Tuning a minibinder against creatinine amidohydrolase

The binder covered a patch of creatinine amidohydrolase made of short helices and the loops around them, where exposed aromatic and methionine side chains lay among charged groups and open stretches of backbone. The binder itself was a helical miniprotein of 81 residues.

Target sequence: MSGMRPWILSEVNFGYVKEHQYEVAVLPLGATEPHNLHLPYGTDMYEGTAIGERICEVAHKQGAKVLLLPTMPYGTETNMNQFPLAMNVNPSTLFLLVTDLVQSLVESGIRKVVLLNSHGGNEFKPLLRELYGKTEAHLFLCNWFRVLSSDDYFQIFEHMDDHAGEMETSLIMACQGHLVDKKEDGTLNADQGAQRPMRFEALQEGWVGITRPWHLLTTNSGSGYPHASTAEKGEQLLEKLTERLAKFLVELSAAEIDASFPFEAG

Starting binder sequence: TLEEILELLDADVLEGASALHRFLNNPEGDSDAMLAKKEEVKKKYQVAFNDYMENAEGDGGPAARASFRRANKALVRELMQ

Predicted structure:
Amino acid sequence: MSGMRPWILSEVNFGYVKEHQYEVAVLPLGATEPHNLHLPYGTDMYEGTAIGERICEVAHKQGAKVLLLPTMPYGTETNMNQFPLAMNVNPSTLFLLVTDLVQSLVESGIRKVVLLNSHGGNEFKPLLRELYGKTEAHLFLCNWFRVLSSDDYFQIFEHMDDHAGEMETSLIMACQGHLVDKKEDGTLNADQGAQRPMRFEALQEGWVGITRPWHLLTTNSGSGYPHASTAEKGEQLLEKLTERLAKFLVELSAAEIDASFPFEAG
Amino acid sequence: TLEEILELLDADVLEGASALHRFLNNPEGDSDAMLAKKEEVKKKYQVAFNDYMENAEGDGGPAARASFRRANKALVRELMQ
């Protein structure tokens, strides 16, 4: 098995799997959608893959029986349907797909499944509720973009942003830097994004909800400050995420799911 | 200044929140009372930050922005007291 990584399902063969057991599956969930002018449509997929590979590698080397599934490259971006080649999967379809993958893992004896989500439009909390008590699997949701503390975030980044800003651009520079578009002078081919105000106070304040058409909300899909981005910041982000997420995977791999789960034993 | 941060929060909540974080982590010139106040406020800032990061991109984005603005403005006002 020289050259294959045993924590990566797409790299292992049946001969290896036949002789080895896994405790925790990690499913990275992305999307295919615009990310300003300068980032690839596959940004969320690349993010989920990079983070998933790093956290599973470190956890595996610390003794965890973790398995990274192939990244789901499509997600829910109905709000972006008017952008060319935004590849929307409706939430109901996405839930059915993930449910089928979870059932396949259960049939292989895996009872601990981490949904590693890269895309804010993917609303998985209802899925956890839908499947609760209906599957033998225990589902865990991690929106990776929420993992860092504000102090860790601002040790790395200068700006907060919503979409395709400093954080995501830096991460892609670290893992897929050749895909980040630059002008001839070396600066990013990116717009600083802004969000168009809504005409109703109730919508602007958000106590009435609406799906916002992103092509009218933003100029070029971006909402943030990408120009301060560097590959070094992206690597620092990966390191901080890995410290927290690999620790969780190691703990989860070793955990016995008893009658008190997920609480401390009484 | 805290007054400038309040104005910035109204104009651009994300830049205002970034400025507030820088203020909270700059101890220069602070009394012991202000340092203690900043540590207390940082804990609340962290909760607001994580809630925003969770919800910014989805359909809850407007509510997340409004809540984040309100939380940051409340924290600035606490620091002004």
């Amino acid at each position: 098995m020289s050259g294959m990584r045993p924590w990566i399902l797409s790299e292992v063969n049946f001969g290896y799997v036949k002789e080895h057991q896994y405790e925790v599956a990690v499913l990275p969930l992305g999307a295919t959608e615009p990310h300003n002018l300068h980032l690839p449509y596959g940004t969320d997929m690349y993010e989920g893959t990079a983070i998933g590979e790093r956290i599973c590698e470190v956890a595996h080397k610390q003794g965890a029986k973790v398995l990274l599934l192939p990244t789901m490259p499509y997600g829910t971006e109905t709000n972006m349907n008017q952008f060319p080649l935004a590849m929307n999967v409706n939430p109901s379809t996405l839930f059915l797909l993930v449910t089928d993958l979870v059932q396949s893992l259960v049939e292989s004896g895996i009872r601990k499944v981490v949904l590693l989500n890269s895309h804010g439009g993917n609303e998985f909390k209802p899925l956890l509720r839908e499947l609760y008590g209906k599957t033998e699997a225990h589902l865990f949701l991690c929106n990776w973009f929420r993992v860092l503390s504000s102090d860790d975030y601002f040790q790395i980044f200068e700006h907060m942003d919503d979409h395709a800003g400093e954080m995501e651009t830096s991460l892609i520079m670290a893992c897929q830097g050749h895909l980040v578009d630059k002008k001839e002078d070396g600066t990013l081919n990116a717009d600083q994004g802004a969000q168009r105000p809504m005409r109703f106070e109730a919508l602007q304040e958000g106590w009435v909800g609406i799906t916002r058409p992103w092509h009218l909300l933003t100029t070029n899909s971006g909402s943030g400050y990408p120009h301060a981005s560097t590959a070094e910041k992206g690597e620092q982000l990966l390191e901080k995420l890995t410290e927290r997420l690999a620790k969780f995977l190691v703990e989860l791999s070793a955990a016995e799911i008893d009658a008190s789960f997920p609480f401390e034993a009484g | 200044t805290l007054e400038e941060i309040l104005e910035l929060l109204d104009a651009d909540v994300l830049e205002g929140a970034s400025a507030l974080h820088r203020f909270l982590n700059n101890p220069e010139g602070d009394s012991d009372a202000m340092l203690a106040k900043k540590e207390e406020v940082k804990k609340k800032y962290q909760v607001a930050f994580n809630d925003y990061m969770e919800n910014a991109e989805g359909d809850g984005g407007p509510a997340a922005r409004a809540s984040f603005r309100r939380a940051n403005k409340a924290l600035v006002r606490e620091l002004m007291q």

All structures and binding effects described here were computed, and none was observed in an experiment. Each design made one swap in the parent, meaning the best binder up to that point, and was compared with it.

The first design made the swap Q46D in the binder's third helix, and the modelled interaction got stronger. Like the glutamine, the aspartate lay against target S149 and hydrogen-bonded to target S150, including its backbone. What changed was nearby, where binder K42 gained a salt bridge to target D151. The shorter, charged side chain may have held S150 while favoring that pairing. This design became the parent.

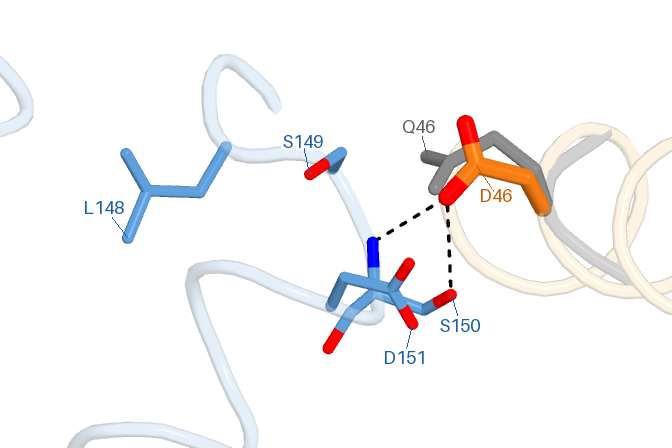
Q46D beside target S149, S150 and D151, with the old side chain in gray, the new one in orange and target residues in blue. In every panel, a dashed line is a polar contact in that particular model; some don't hold up in repeat predictions, and the text doesn't count them.

D12I, in a binder loop, was predicted to weaken binding. The aspartate had hydrogen-bonded to target Y225, whereas isoleucine, which has no polar side-chain group, found no lasting partner. Losing that bond without gaining any packing in its place may explain the result.

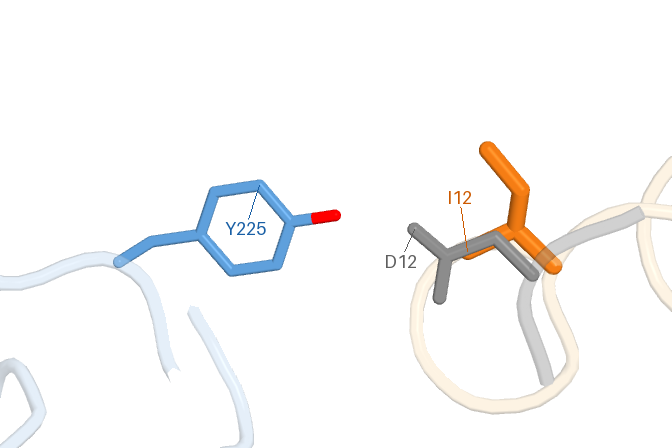
D12I shown with target Y225.

D46S returned to the third helix and was expected to hurt. Serine only grazed target S149 and S150, giving up the aspartate's hydrogen bonds, and the bridge from binder K42 to target D151 disappeared. Binder N50 picked up bonds to the target backbone, apparently without compensating. Serine was probably too short for this job.

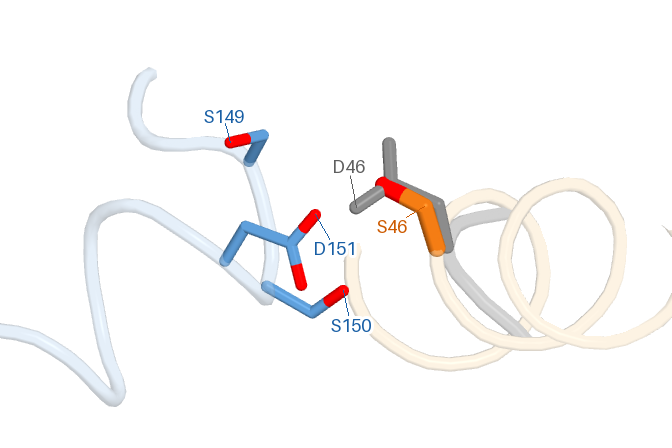
D46S shown with target S149, S150 and D151.

With R65I, in the fourth helix, the modelled interaction got weaker. Arginine had formed a salt bridge with target D162, while isoleucine made no stable contact. Binder Y52 also lost its hydrogen bond to D162, suggesting that a long, positive side chain helped organize the binder around this acidic residue.

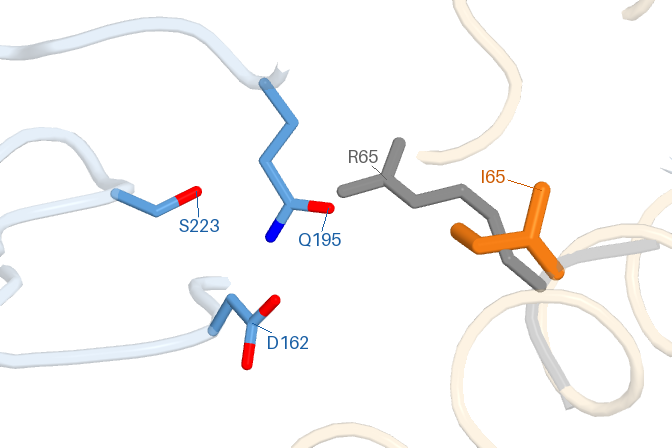
R65I shown with target D162, Q195 and S223.

H21M, in the second helix, was predicted to strengthen binding. Histidine had rested against target S150 and F154 and hydrogen-bonded to D151. Methionine gave up that bond but touched the same residues, while binder S18 and R22 gained hydrogen bonds to the backbone of target M160 and E158, respectively. Removing the histidine may have let the helix settle more closely. The swap was kept, making the parent Q46D/H21M.

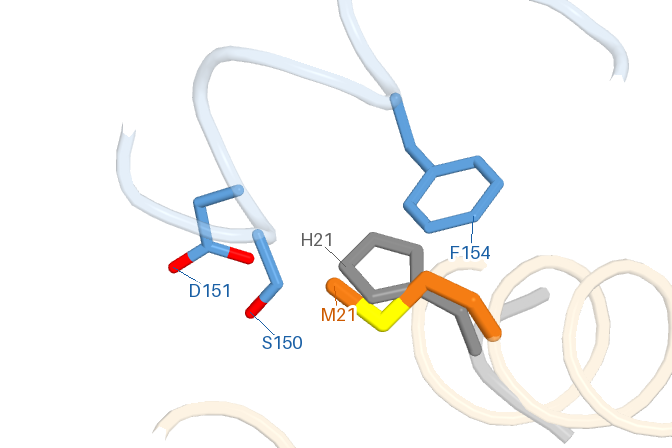
H21M shown with target S150, D151 and F154.

F49W, in the third helix, was expected to give a stronger binder. Phenylalanine had nestled among target S149, S150, Y153, F154 and M160. Tryptophan kept those neighbors and added a hydrogen bond to the backbone of target L148. Its larger ring system carries an NH donor, which plausibly suited a hydrophobic site edged by exposed backbone. The following binder loop also gained hydrogen bonds, from E57 to target N143 and from G58 to target G120, although binder D12 let go of target Y225. The parent became Q46D/H21M/F49W.

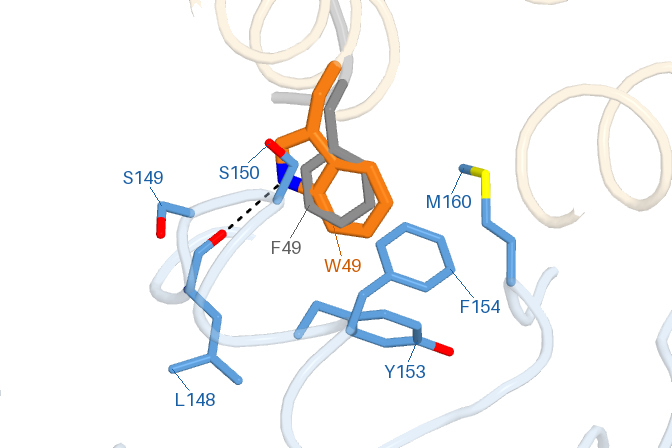
F49W shown with target L148, S149, S150, Y153, F154 and M160.

S18Y, in the second helix, was predicted to be severely damaging. Serine had touched target F154 and hydrogen-bonded to the backbone of target M160. Tyrosine lay against F154 and E158 but lost the bond, and the binder shifted on the target, shedding hydrogen bonds at its own R22, E57 and G58. The ring was probably too bulky for the space.

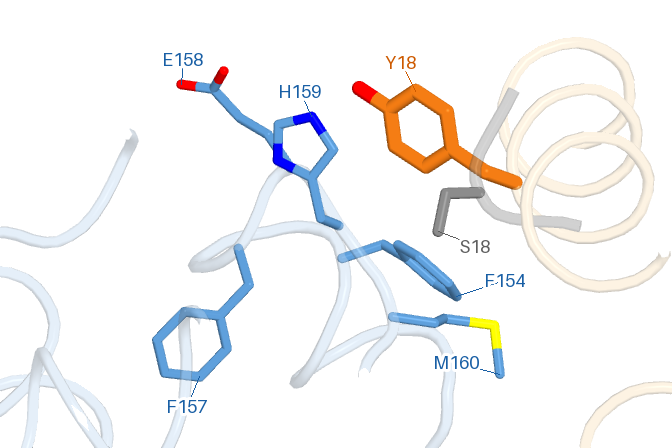
S18Y shown with target F154, E158, H159 and M160.

E57D, in the loop after the third helix, left predicted binding about the same. Aspartate retained the hydrogen bond to target N143 and added contact with F145 and a salt bridge to R146. Meanwhile, binder E54 lost its bridge to target K125, so gains and losses may have cancelled. The parent stayed.

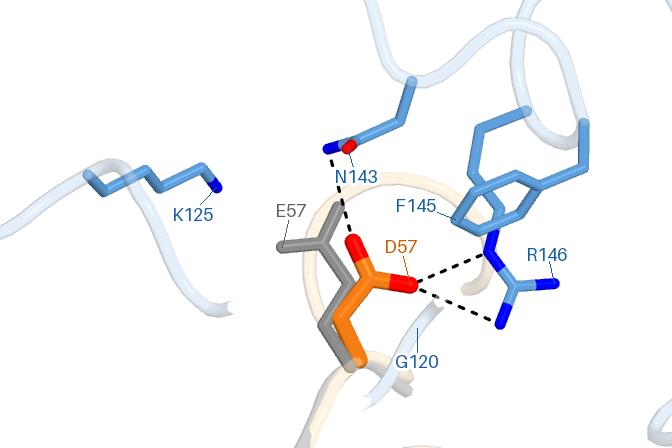
E57D shown with target K125, N143, F145 and R146.

With S18T, the modelled interaction became far weaker. Threonine still touched target F154 but, despite having a hydroxyl, did not reproduce serine's bond to the M160 backbone. Binder E15 also lost its hydrogen bond to target H159. Taken with the tyrosine result, this suggested a tight site where even an extra methyl group disturbed the geometry.

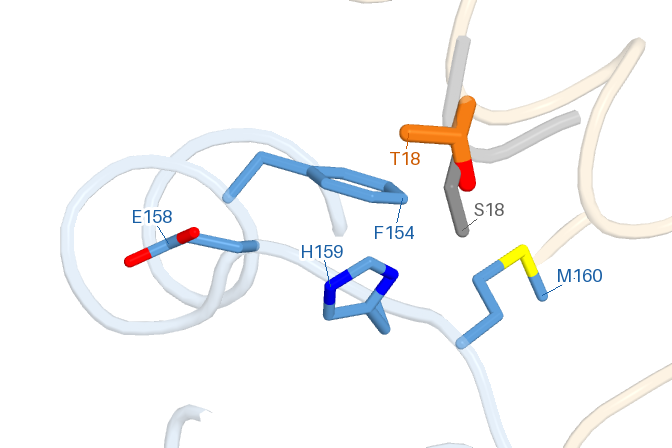
S18T shown with target F154, H159 and M160.

M21A was predicted to be tolerated, with little change either way. Alanine kept the contact with target F154 and lost the one with S150. The earlier gain at this position therefore probably owed more to removing histidine than to methionine's length. The parent kept its methionine.

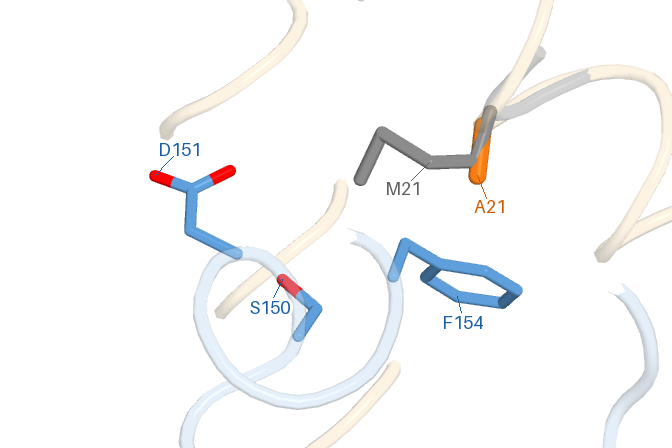
M21A shown with target S150, D151 and F154.

For E54T, in the third helix, the expected effect on binding was negligible. Glutamate had formed a salt bridge with target K125 and leaned on R146, and threonine scarcely reached either. An exposed ion pair can contribute little because water competes for its charges, which may have applied here. The swap was not kept.

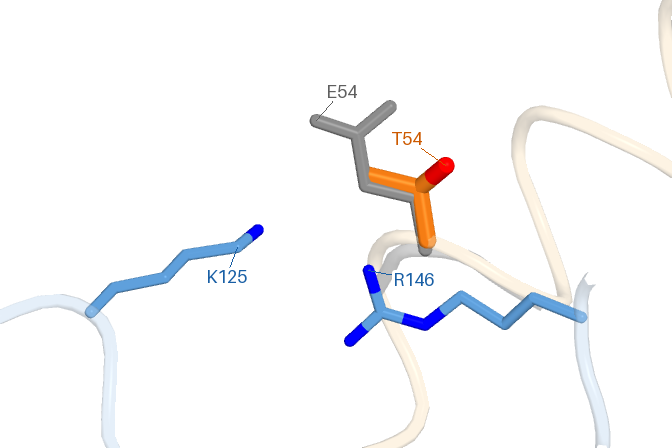
E54T shown with target K125 and R146.

D46F was expected to make a much weaker binder. Phenylalanine lay against target S149 but could not replace the aspartate's hydrogen bonds to S150. Glutamine and aspartate had made those bonds while serine and phenylalanine had not, so the site seemed to need a polar group with enough reach.

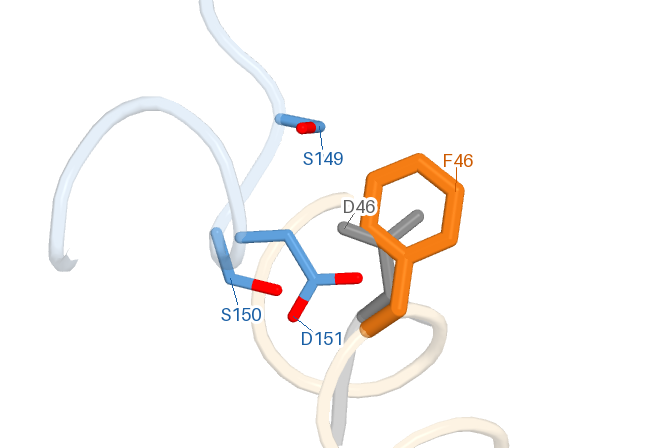
D46F shown with target S149, S150 and D151.

E57K reversed a charge in the binder loop and left the modelled interaction essentially unchanged. Lysine gave up target N143, touched G120 and F145, and formed a salt bridge and a backbone hydrogen bond with D162. Binder G58 lost its bond to target G120. With basic and acidic target residues both within reach, this position apparently could accommodate either charge. The parent was retained.

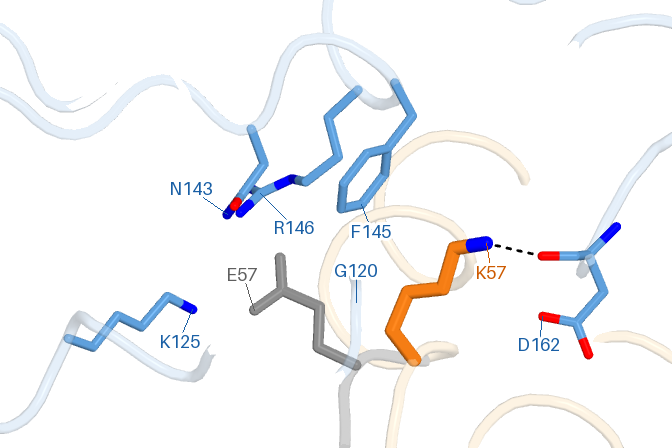
E57K shown with target G120, F145, N143 and D162.

R70H, in the fourth helix, was predicted to neither help nor hurt appreciably. Arginine had paired with target E205, whereas histidine made no persistent contact. That salt bridge seemed dispensable, and the parent again stayed.

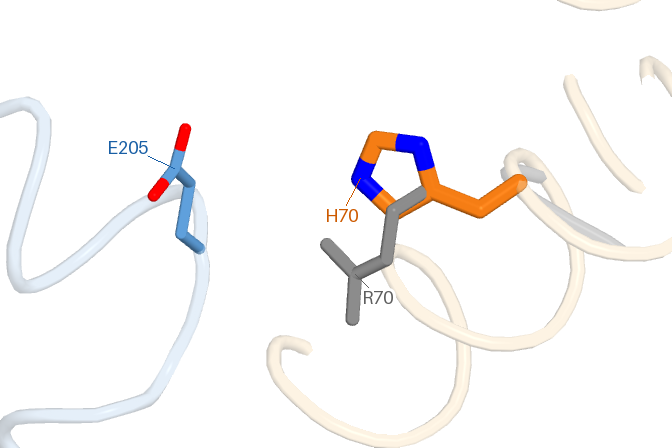
R70H shown with target E205.

The best design overall was Q46D/H21M/F49W. It was expected to be a far stronger binder than the starting sequence, and its interface was modelled with confidence.

Final binder sequence: TLEEILELLDADVLEGASALMRFLNNPEGDSDAMLAKKEEVKKKYDVAWNDYMENAEGDGGPAARASFRRANKALVRELMQ

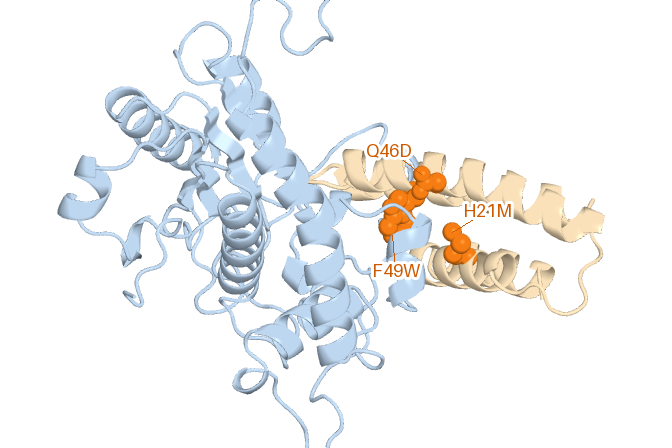
The final complex, with the target in pale blue, the binder in pale orange and the side chains changed by Q46D/H21M/F49W as orange spheres.

The predictions favored a binder that covered the target's Y153, F154 and M160 while hydrogen-bonding to the backbone around them. On the binder, that meant tryptophan at 49 to combine packing with a bond to target L148, aspartate at 46 to hold target S150, and a small serine at 18 to reach the M160 backbone. Arginine at 65, facing target D162, was preferred to isoleucine. Position 21 accepted methionine or alanine, with methionine favored over histidine, and positions 54, 57 and 70 tolerated the swaps tried. The changes to avoid were added bulk or branching at 18, a too-short or nonpolar side chain at 46, and isoleucine in place of the charged residues at 12 and 65.